# Designing a nanobody against 2'-N-acetylparomamine deacetylase

The target is 2'-N-acetylparomamine deacetylase from Photorhabdus.

Target sequence: MHLFLSPHLDDAALSAGGLIHKLVSENQQVVVLTFFTEYDENLTSHYLRSESNDNMNSFIKLYSKRANEDIAFCNKLSAIPIHGKILDCIYRIDQYGEPMYNNSAGIYSGLAHKSDYASDMAQDLIDKILLNYQPDYIYAPLGIGRHVDHIIINNLVHNIKGSHKLKILLYEDFPYVLGEYPIVNPDSLENALLRNNKFDMRAILVDIDLKEKMQNILFYDSQLEPLFGNESNLLISLEKYHRSINEIKVQERFWLIQ

Starting nanobody, numbered sequentially along the chain: QVQLQESGGGLVQAGGSLRLSCAASGSIWIPDYMGWYRQAPGKEREQVAGINILGKTNYADSVKGRFTISRDNDTVYLQMNSLKPEDTAVYYCAAIFYLGGGGGYKFTYWGQGTQVTVSS

A model of the two together, with the target as the first chain:
């Protein structure tokens, strides 16, 4: 059984949608656990008050659609979706009623706020899931992009206690791995590998079907424009990324922790 | 509602100095980028200077070495030295927010403007 740890509703498909498709086609059981699935409409209204409401309506509609998009993706592939019901970082508030993350520098700092309860909630959630599913393989984000929610999930890897057969792999966070995102402070694969250097890791390459990966990402319709603008740009980004791994074969790269 | 209020404009002799300030209010989100733009009569609005949340700055070529942008959270400042008559314009503050972690959630807010007049 293969367990994918997804920070947000799209990350597993963006980063490992090719492998997920392949595993299901080989009759393997796949579970996609997404941790940060919750939002707060009241905070959204407060952040984005505008006379026209067009931006606000678009933002609210995107969040309300994301859970169903993930369910549709998982259902199409006969994968099992689990939604963690933890607030997204932009909605987390400290004990004084102040937002923990109210700017891009904090979100993409690579450091969780000292008061961030989400780390403990994510740990409790993964512990419960491991008791129920006992996976043979766990896939977690490498943390490319330094997004606080990706870093929280990456940090869980240090505490995973599994059977002697458990394999833990780190996936390359797409589209952060392209090196141009986040806009405020772009990150790179090389820097993310350095931040994970306490692990002894080996690259694992998996042949994938790019058309299938793209179709899987397109289930997350609400994320297409914010991340890529349109389908043509998504394809260009995918081709750029996958050609950087191998000139001939389309592959996904994972980092097996020894 | 996000509101930006400029101050510090006025009339000054060529070679003089002015300091503009702009405070953003009505949002709990700190702007990811703040900047100054200007518009002279009959001309298009042009960028003067900008600064992101990490303190990285940019300037129009016409003001490099004379203007300095700085920032304290929700407040941005423009120190304008060695002013020239061609710097005469309405100066607008802008704040840009990138919400939701993606580049597609860009929201831009503008101030009402403050007049700067440089007499020869």
């Amino acid at each position: 059984m293969h367990l994918f740890l997804s920070p947000h509703l799209d990350d597993a498909a963006l980063s490992a949608g090719g492998l997920i498709h392949k595993l299901v086609s080989e009759n393997q059981q796949v579970v996609v656990l997404t941790f940060f699935t919750e939002y707060d409409e009241n905070l959204t209204s407060h952040y984005l008050r505008s006379e026209s409401n067009d931006n606000m309506n678009s933002f609210i509609k995107l969040y309300s659609k994301r859970a169903n998009e993930d369910i549709a993706f998982c259902n199409k592939l006969s994968a099992i979706p689990i939604h963690g019901k933890i607030l997204d970082c932009i909605y987390r508030i400290d004990q004084y009623g102040e937002p923990m993350y109210n700017n891009s520098a904090g979100i993409y700092s690579g450091l969780a706020h000292k008061s961030d309860y989400a780390s403990d909630m994510a740990q409790d959630l993964i512990d419960k899931i491991l008791l129920n599913y006992q996976p043979d393989y766990i896939y977690a984000p490498l943390g490319i992009g330094r997004h606080v929610d990706h870093i929280i999930i990456n940090n869980l890897v240090h505490n995973i206690k599994g059977s002697h057969k458990l394999k833990i792999l780190l996936y390359e966070d797409f589209p952060y791995v392209l090196g141009e995102y986040p806009i405020v402070n772009p990150d790179s694969l090389e820097n993310a590998l350095l931040r994970n250097n306490k692990f002894d890791m080996r690259a694992i390459l998996v042949d994938i079907d790019l058309k299938e990966k793209m179709q899987n990402i397109l289930f997350y319709d609400s994320q297409l424009e914010p991340l890529f603008g349109n389908e043509s740009n998504l394809l260009i980004s995918l081709e750029k990324y996958h050609r950087s791994i191998n000139e001939i074969k389309v592959q996904e790269r994972f980092w097996l922790i020894q | 509602q996000v509101q930006l209020q400029e101050s510090g404009g006025g009339l000054v002799q060529a070679g003089g100095s002015l300091r503009l300030s702009c405070a953003a209010s009505g949002s709990i989100w700190i702007p990811d980028y703040m900047g100054w733009y200007r518009q002279a009569p009959g001309k298009e609005r042009e960028q003067v200077a900008g600064i992101n949340i990490l303190g990285k700055t940019n300037y129009a070529d016409s003001v490099k070495g004379r203007f300095t942008i700085s920032r304290d959270n929700d407040t941005v400042y423009l120190q304008m030295n060695s002013l020239k008559p061609e710097d005469t314009a309405v100066y607008y503050c802008a704040a840009i927010f990138y919400l939701g972690g993606g580049g597609g959630y860009k929201f831009t807010y503008w101030g009402q403007g403050t007049q700067v007049t440089v007499s020869s």

Every structure and binding outcome here comes from computation, not experiment.

## The three CDR loops

Problem: What do I28V and G100E do to predicted binding?

Solution: Nothing notable; it holds steady. In CDR3, Glu100 gains a salt bridge to target Arg66 and a hydrogen bond to Tyr63, but sits near the negatively charged Asp88. In CDR1, the shorter Val28 loses packing against target His46, Tyr47 and Pro99. Gains and costs may cancel.

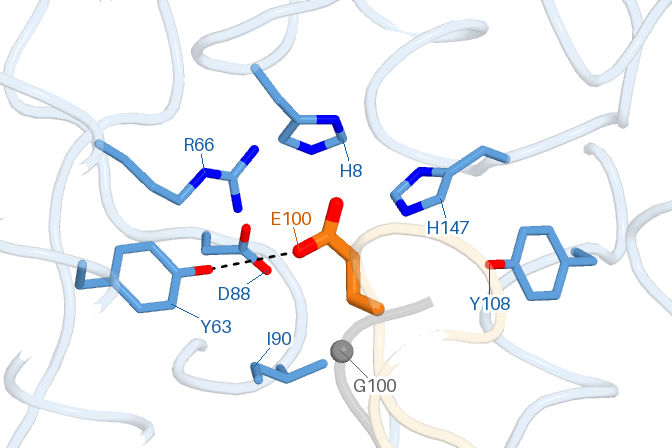
G100E near target Tyr63, Arg66 and Asp88, with the old side chain gray, the new one orange and target residues blue. Dashes in these pictures mark polar contacts in a single prediction; the discussion ignores those that don't recur across predictions.

Problem: Tighter or looser predicted binding after G26A and G103L?

Solution: Neither, really. Ala26 makes no lasting contact, while Leu103 settles against target Pro175, Tyr181, Leu227 and Phe228. Binder Tyr98 and Leu99 lose contacts, perhaps offsetting that packing.

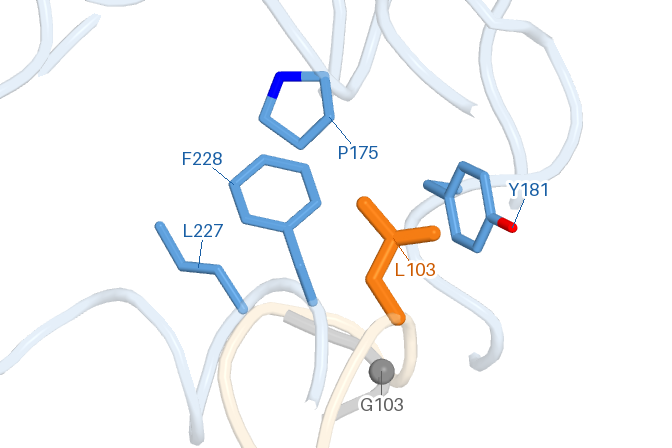
G103L beside target Pro175, Tyr181, Leu227 and Phe228, with the old binder overlaid on the new pose.

Problem: Suppose I order the I30R and L54E variant. Should it bind better or worse than the running best?

Solution: Neither; the prediction is about the same. Arg30 keeps isoleucine's backbone hydrogen bond to target Asn102, which needs no particular side chain. Glu54 gives up leucine's packing on target Val184 and Asn185.

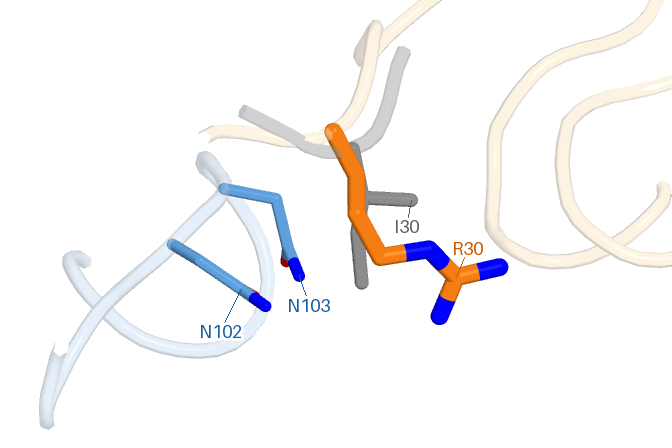
I30R beside target Asn102 and Asn103.

Problem: What would you expect N52G and L54H to do to binding strength?

Solution: Probably weaken it greatly. Beforehand, CDR2's Asn52 grazes target Val184, and Leu54 rests against Val184 and Asn185. The variant cannot be placed reliably, so no new contacts explain the drop.

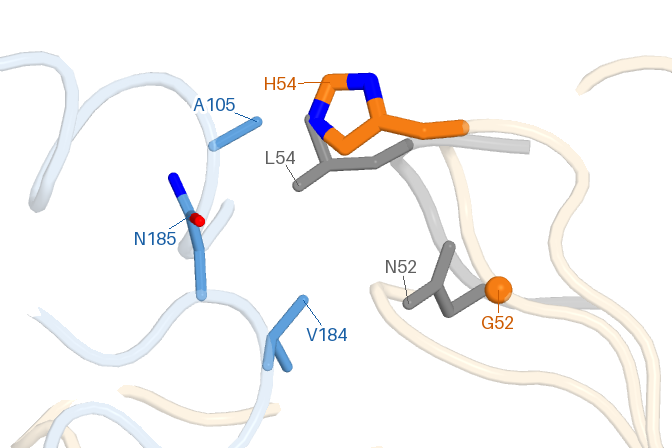
N52G and L54H near target Ala105, Val184 and Asn185.

## CDR3 and its hydrophobic neighbours

Problem: Is the L99F variant expected to keep, gain or lose binding?

Solution: Likely to keep it. The larger ring retains target Leu48 and reaches Phe59, but binder Tyr98 loses a backbone hydrogen bond. The starting design remains the running best.

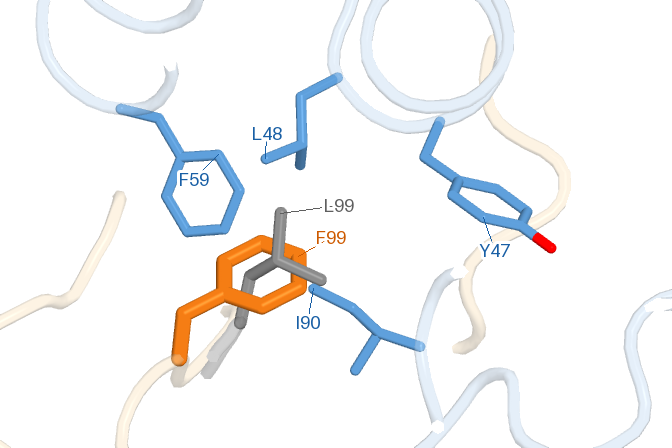
L99F near target Leu48 and Phe59.

Problem: What does G102F do to predicted binding?

Solution: It strengthens it. Glycine offers only a backbone hydrogen bond to target Tyr181, whereas Phe102 nestles against target Pro175, Tyr176, Tyr181 and Leu227. Covering this largely nonpolar patch probably drives the gain, helped by a new backbone bond between binder Gly101 and target Ile183. G102F is carried forward.

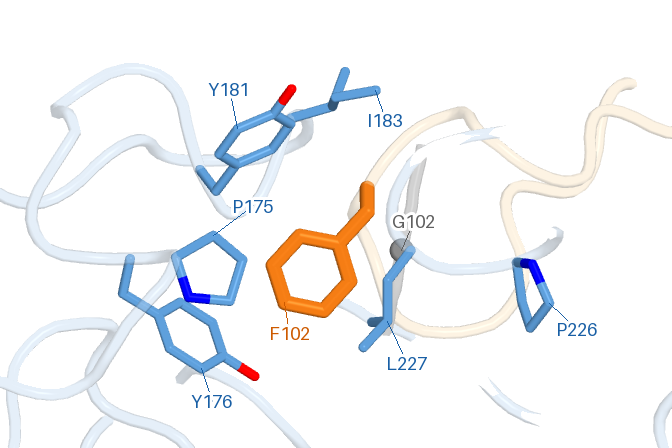
G102F among target Pro175, Tyr176, Tyr181 and Leu227, with the old binder overlaid on the new pose.

## Binder positions 28 and 104

Problem: Tighter or looser predicted binding after I28V and G104A?

Solution: Neither, really. Val28 preserves isoleucine's contacts with target Tyr47 and Asn102. Ala104, like glycine, only brushes target Glu225 and Pro226. Neither substitution is kept.

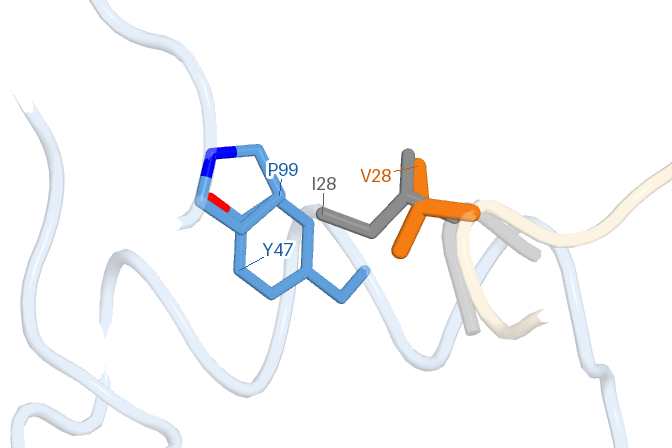
I28V beside target Tyr47 and Pro99.

Problem: I'm considering the I28K and G104W variant. Should it bind better or worse than the running best?

Solution: Better; predicted binding improves. Lys28 still lies against target Tyr47 and adds a salt bridge to Glu98. Trp104 spreads over target Pro226, Phe228, Gly229 and Asn233, far beyond glycine's reach. The charge pair, the broad ring or both could be responsible, and both are carried forward.

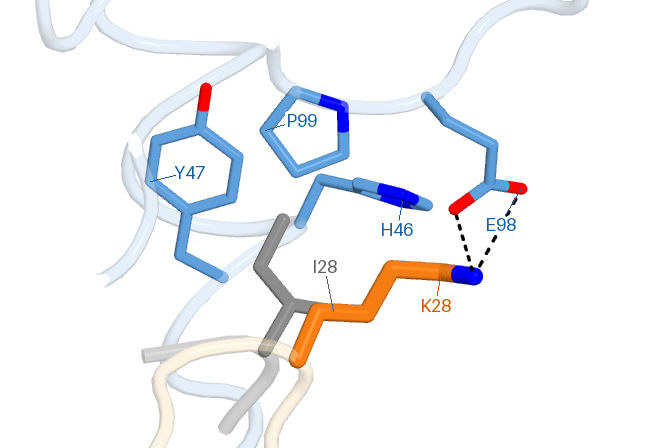
I28K near target Tyr47, Glu98 and Pro99.

## The middle of CDR3, with CDR1 and CDR2

Problem: What would you expect W29Y and G100Y to do to binding strength?

Solution: Probably nothing. Tyr29 trades some of tryptophan's packing for contact with target Pro99 and a hydrogen bond to the Ile90 backbone. Tyr100 reaches target Gln223, Pro226 and Leu227 but loses glycine's backbone bond to Tyr108. The running best stands.

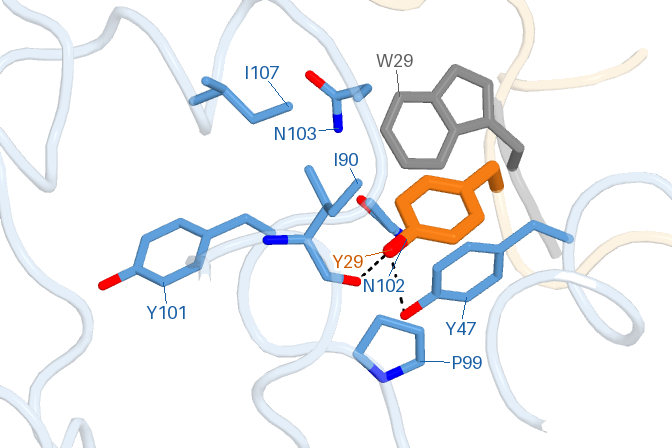
W29Y among target Tyr47, Ile90, Pro99 and Asn102.

Problem: Is the L54S and G100I variant expected to keep, gain or lose binding?

Solution: Likely to lose a great deal. Little Ser54 abandons leucine's contacts with target Ala105, Val184 and Asn185. Ile100 meets target Phe59 and Pro226 but loses the bond to Tyr108. Lost CDR2 packing may matter, though the Glu54 variant tolerates that; branched isoleucine might also strain CDR3. Both are discarded.

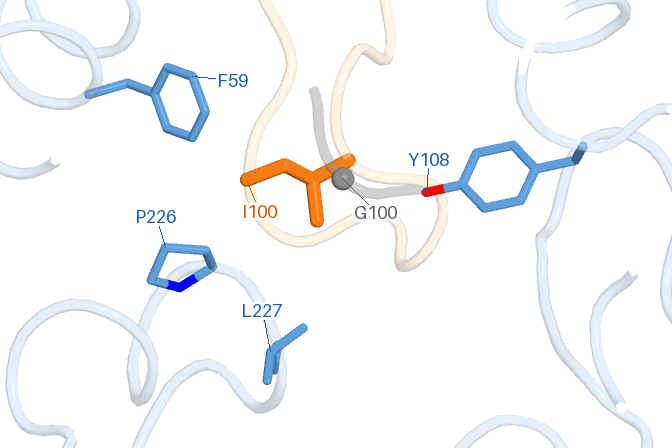
G100I near target Phe59, Tyr108 and Pro226.

Problem: What does G100Y alone do to predicted binding?

Solution: Nothing notable. Tyr100 leans on target Phe59 and Pro226 and hydrogen-bonds to Gln223, again at the expense of the bond to Tyr108. The trade appears even, and glycine stays.

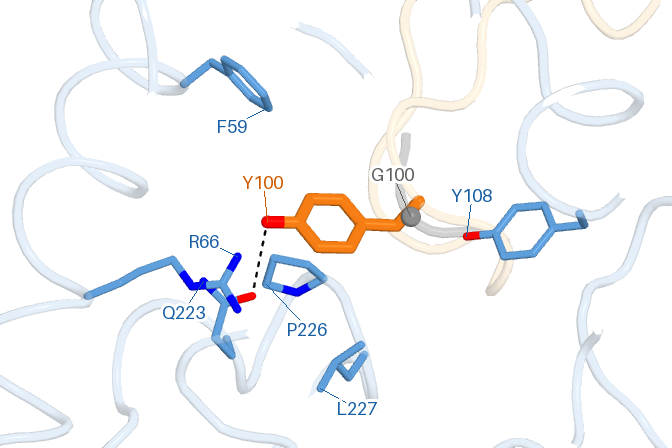
G100Y near target Phe59, Tyr108, Gln223 and Pro226.

Problem: Tighter or looser predicted binding after L99F and G103P?

Solution: Neither, really. Phe99 loses leucine's hold on target Met56 and Phe59, while Pro103 packs against target Ile183, which glycine only skims. These effects may balance, and neither substitution is kept.

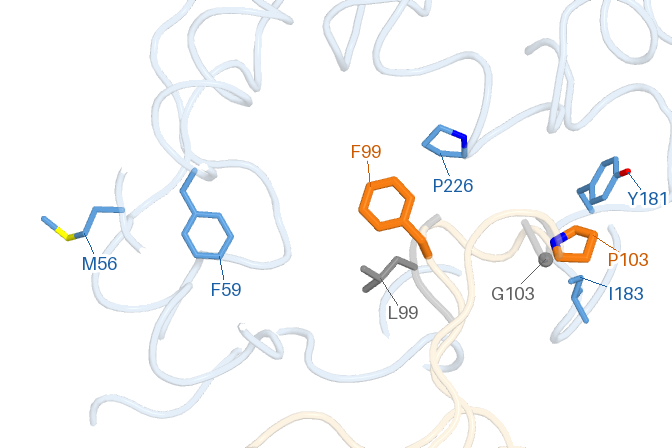
L99F and G103P near target Met56, Phe59 and Ile183.

## CDR1 and the far end of CDR3

Problem: I'm deciding whether to order the W29Y and F107N variant. Should it bind better or worse than the running best?

Solution: Better; predicted binding improves. The nanobody shifts, and position 107 leaves target Asn55 and Met56 for Leu48 and Arg49, its new amide hydrogen-bonding to the Arg49 backbone. Tyr29 bonds to the target's Ile90 backbone and adds packing on Leu43, His46 and Pro99. Since W29Y brings no gain alongside G100Y, the benefit may depend on Asn107 or on the pairing. Both are carried forward.

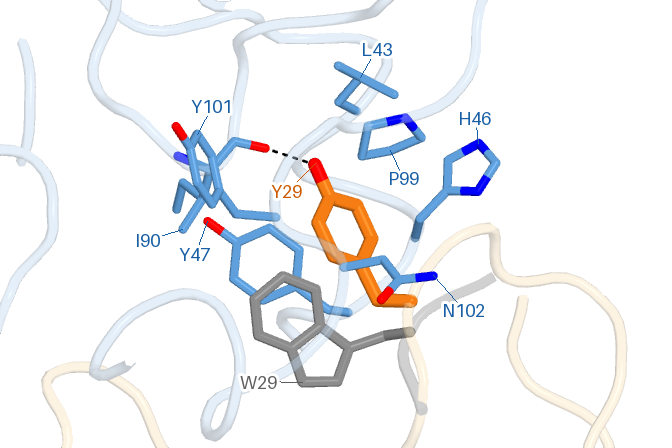
W29Y among target Leu43, His46, Tyr47 and Ile90.

Problem: What would you expect W104P and N107L to do to binding strength?

Solution: Probably weaken it sharply. Pro104 touches only target Pro226, surrendering tryptophan's hydrogen bond to the Leu227 backbone and its packing on Leu227, Phe228, Gly229 and Asn233. Leucine's side chain cannot bond to target Arg49, and it moves to Asn55 and Met56 as the nanobody repositions. Either loss could matter, and neither substitution is kept.

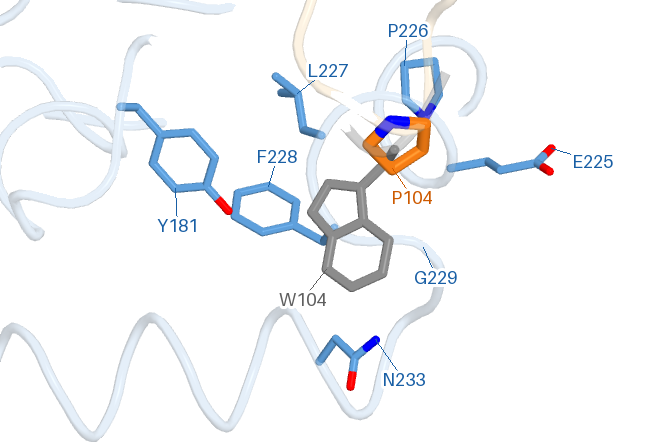
W104P near target Pro226, Leu227, Phe228 and Asn233.

Problem: Is the K28R and I30L variant expected to keep, gain or lose binding?

Solution: Likely to lose binding. Although still positive, Arg28 bonds to the target's Gly97 backbone and gives up the Glu98 salt bridge and His46 contacts. Leu30 keeps the backbone bond to target Asn102 but packs against Asn103 instead. Binder Ser27 and Tyr29 also lose packing on target His46, suggesting a loosened CDR1. The running best stands.

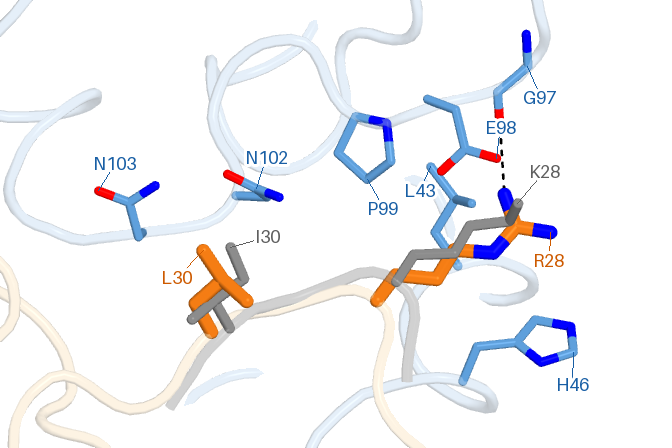
K28R and I30L near target His46, Gly97, Glu98, Asn102 and Asn103.

## The whole interface

The best design carries I28K, W29Y, G102F, G104W and F107N. It is predicted to bind far better than the start, with moderate confidence in the modelled interface.

Final sequence: QVQLQESGGGLVQAGGSLRLSCAASGSKYIPDYMGWYRQAPGKEREQVAGINILGKTNYADSVKGRFTISRDNDTVYLQMNSLKPEDTAVYYCAAIFYLGGFGWYKNTYWGQGTQVTVSS

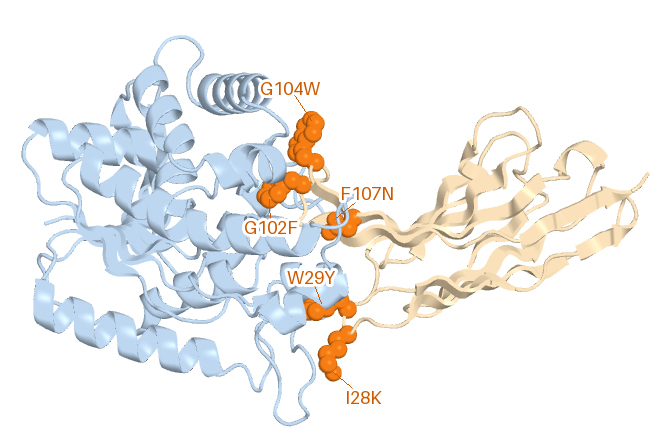
The final complex, with the target pale blue, the binder pale orange and the substituted side chains as orange spheres.

The predictions most clearly favor phenylalanine at binder position 102, against the target's nonpolar patch around Tyr176 and Tyr181. On evidence from paired substitutions, they also favor a broad tryptophan at 104 near target Phe228, lysine at 28 beside target Glu98, and side chains that hydrogen-bond to the target backbone at 29 (tyrosine) and 107 (asparagine). Backbone bonds from binder Ile30, Gly100 and Gly101 support these contacts.

Extra bulk at binder positions 99, 100 and 103 brings no predicted gain in the variants tried. The predictions favor leaving CDR2's Asn52 and Leu54 alone and avoiding the pairs N52G with L54H, L54S with G100I, W104P with N107L, and even the conservative-looking K28R with I30L.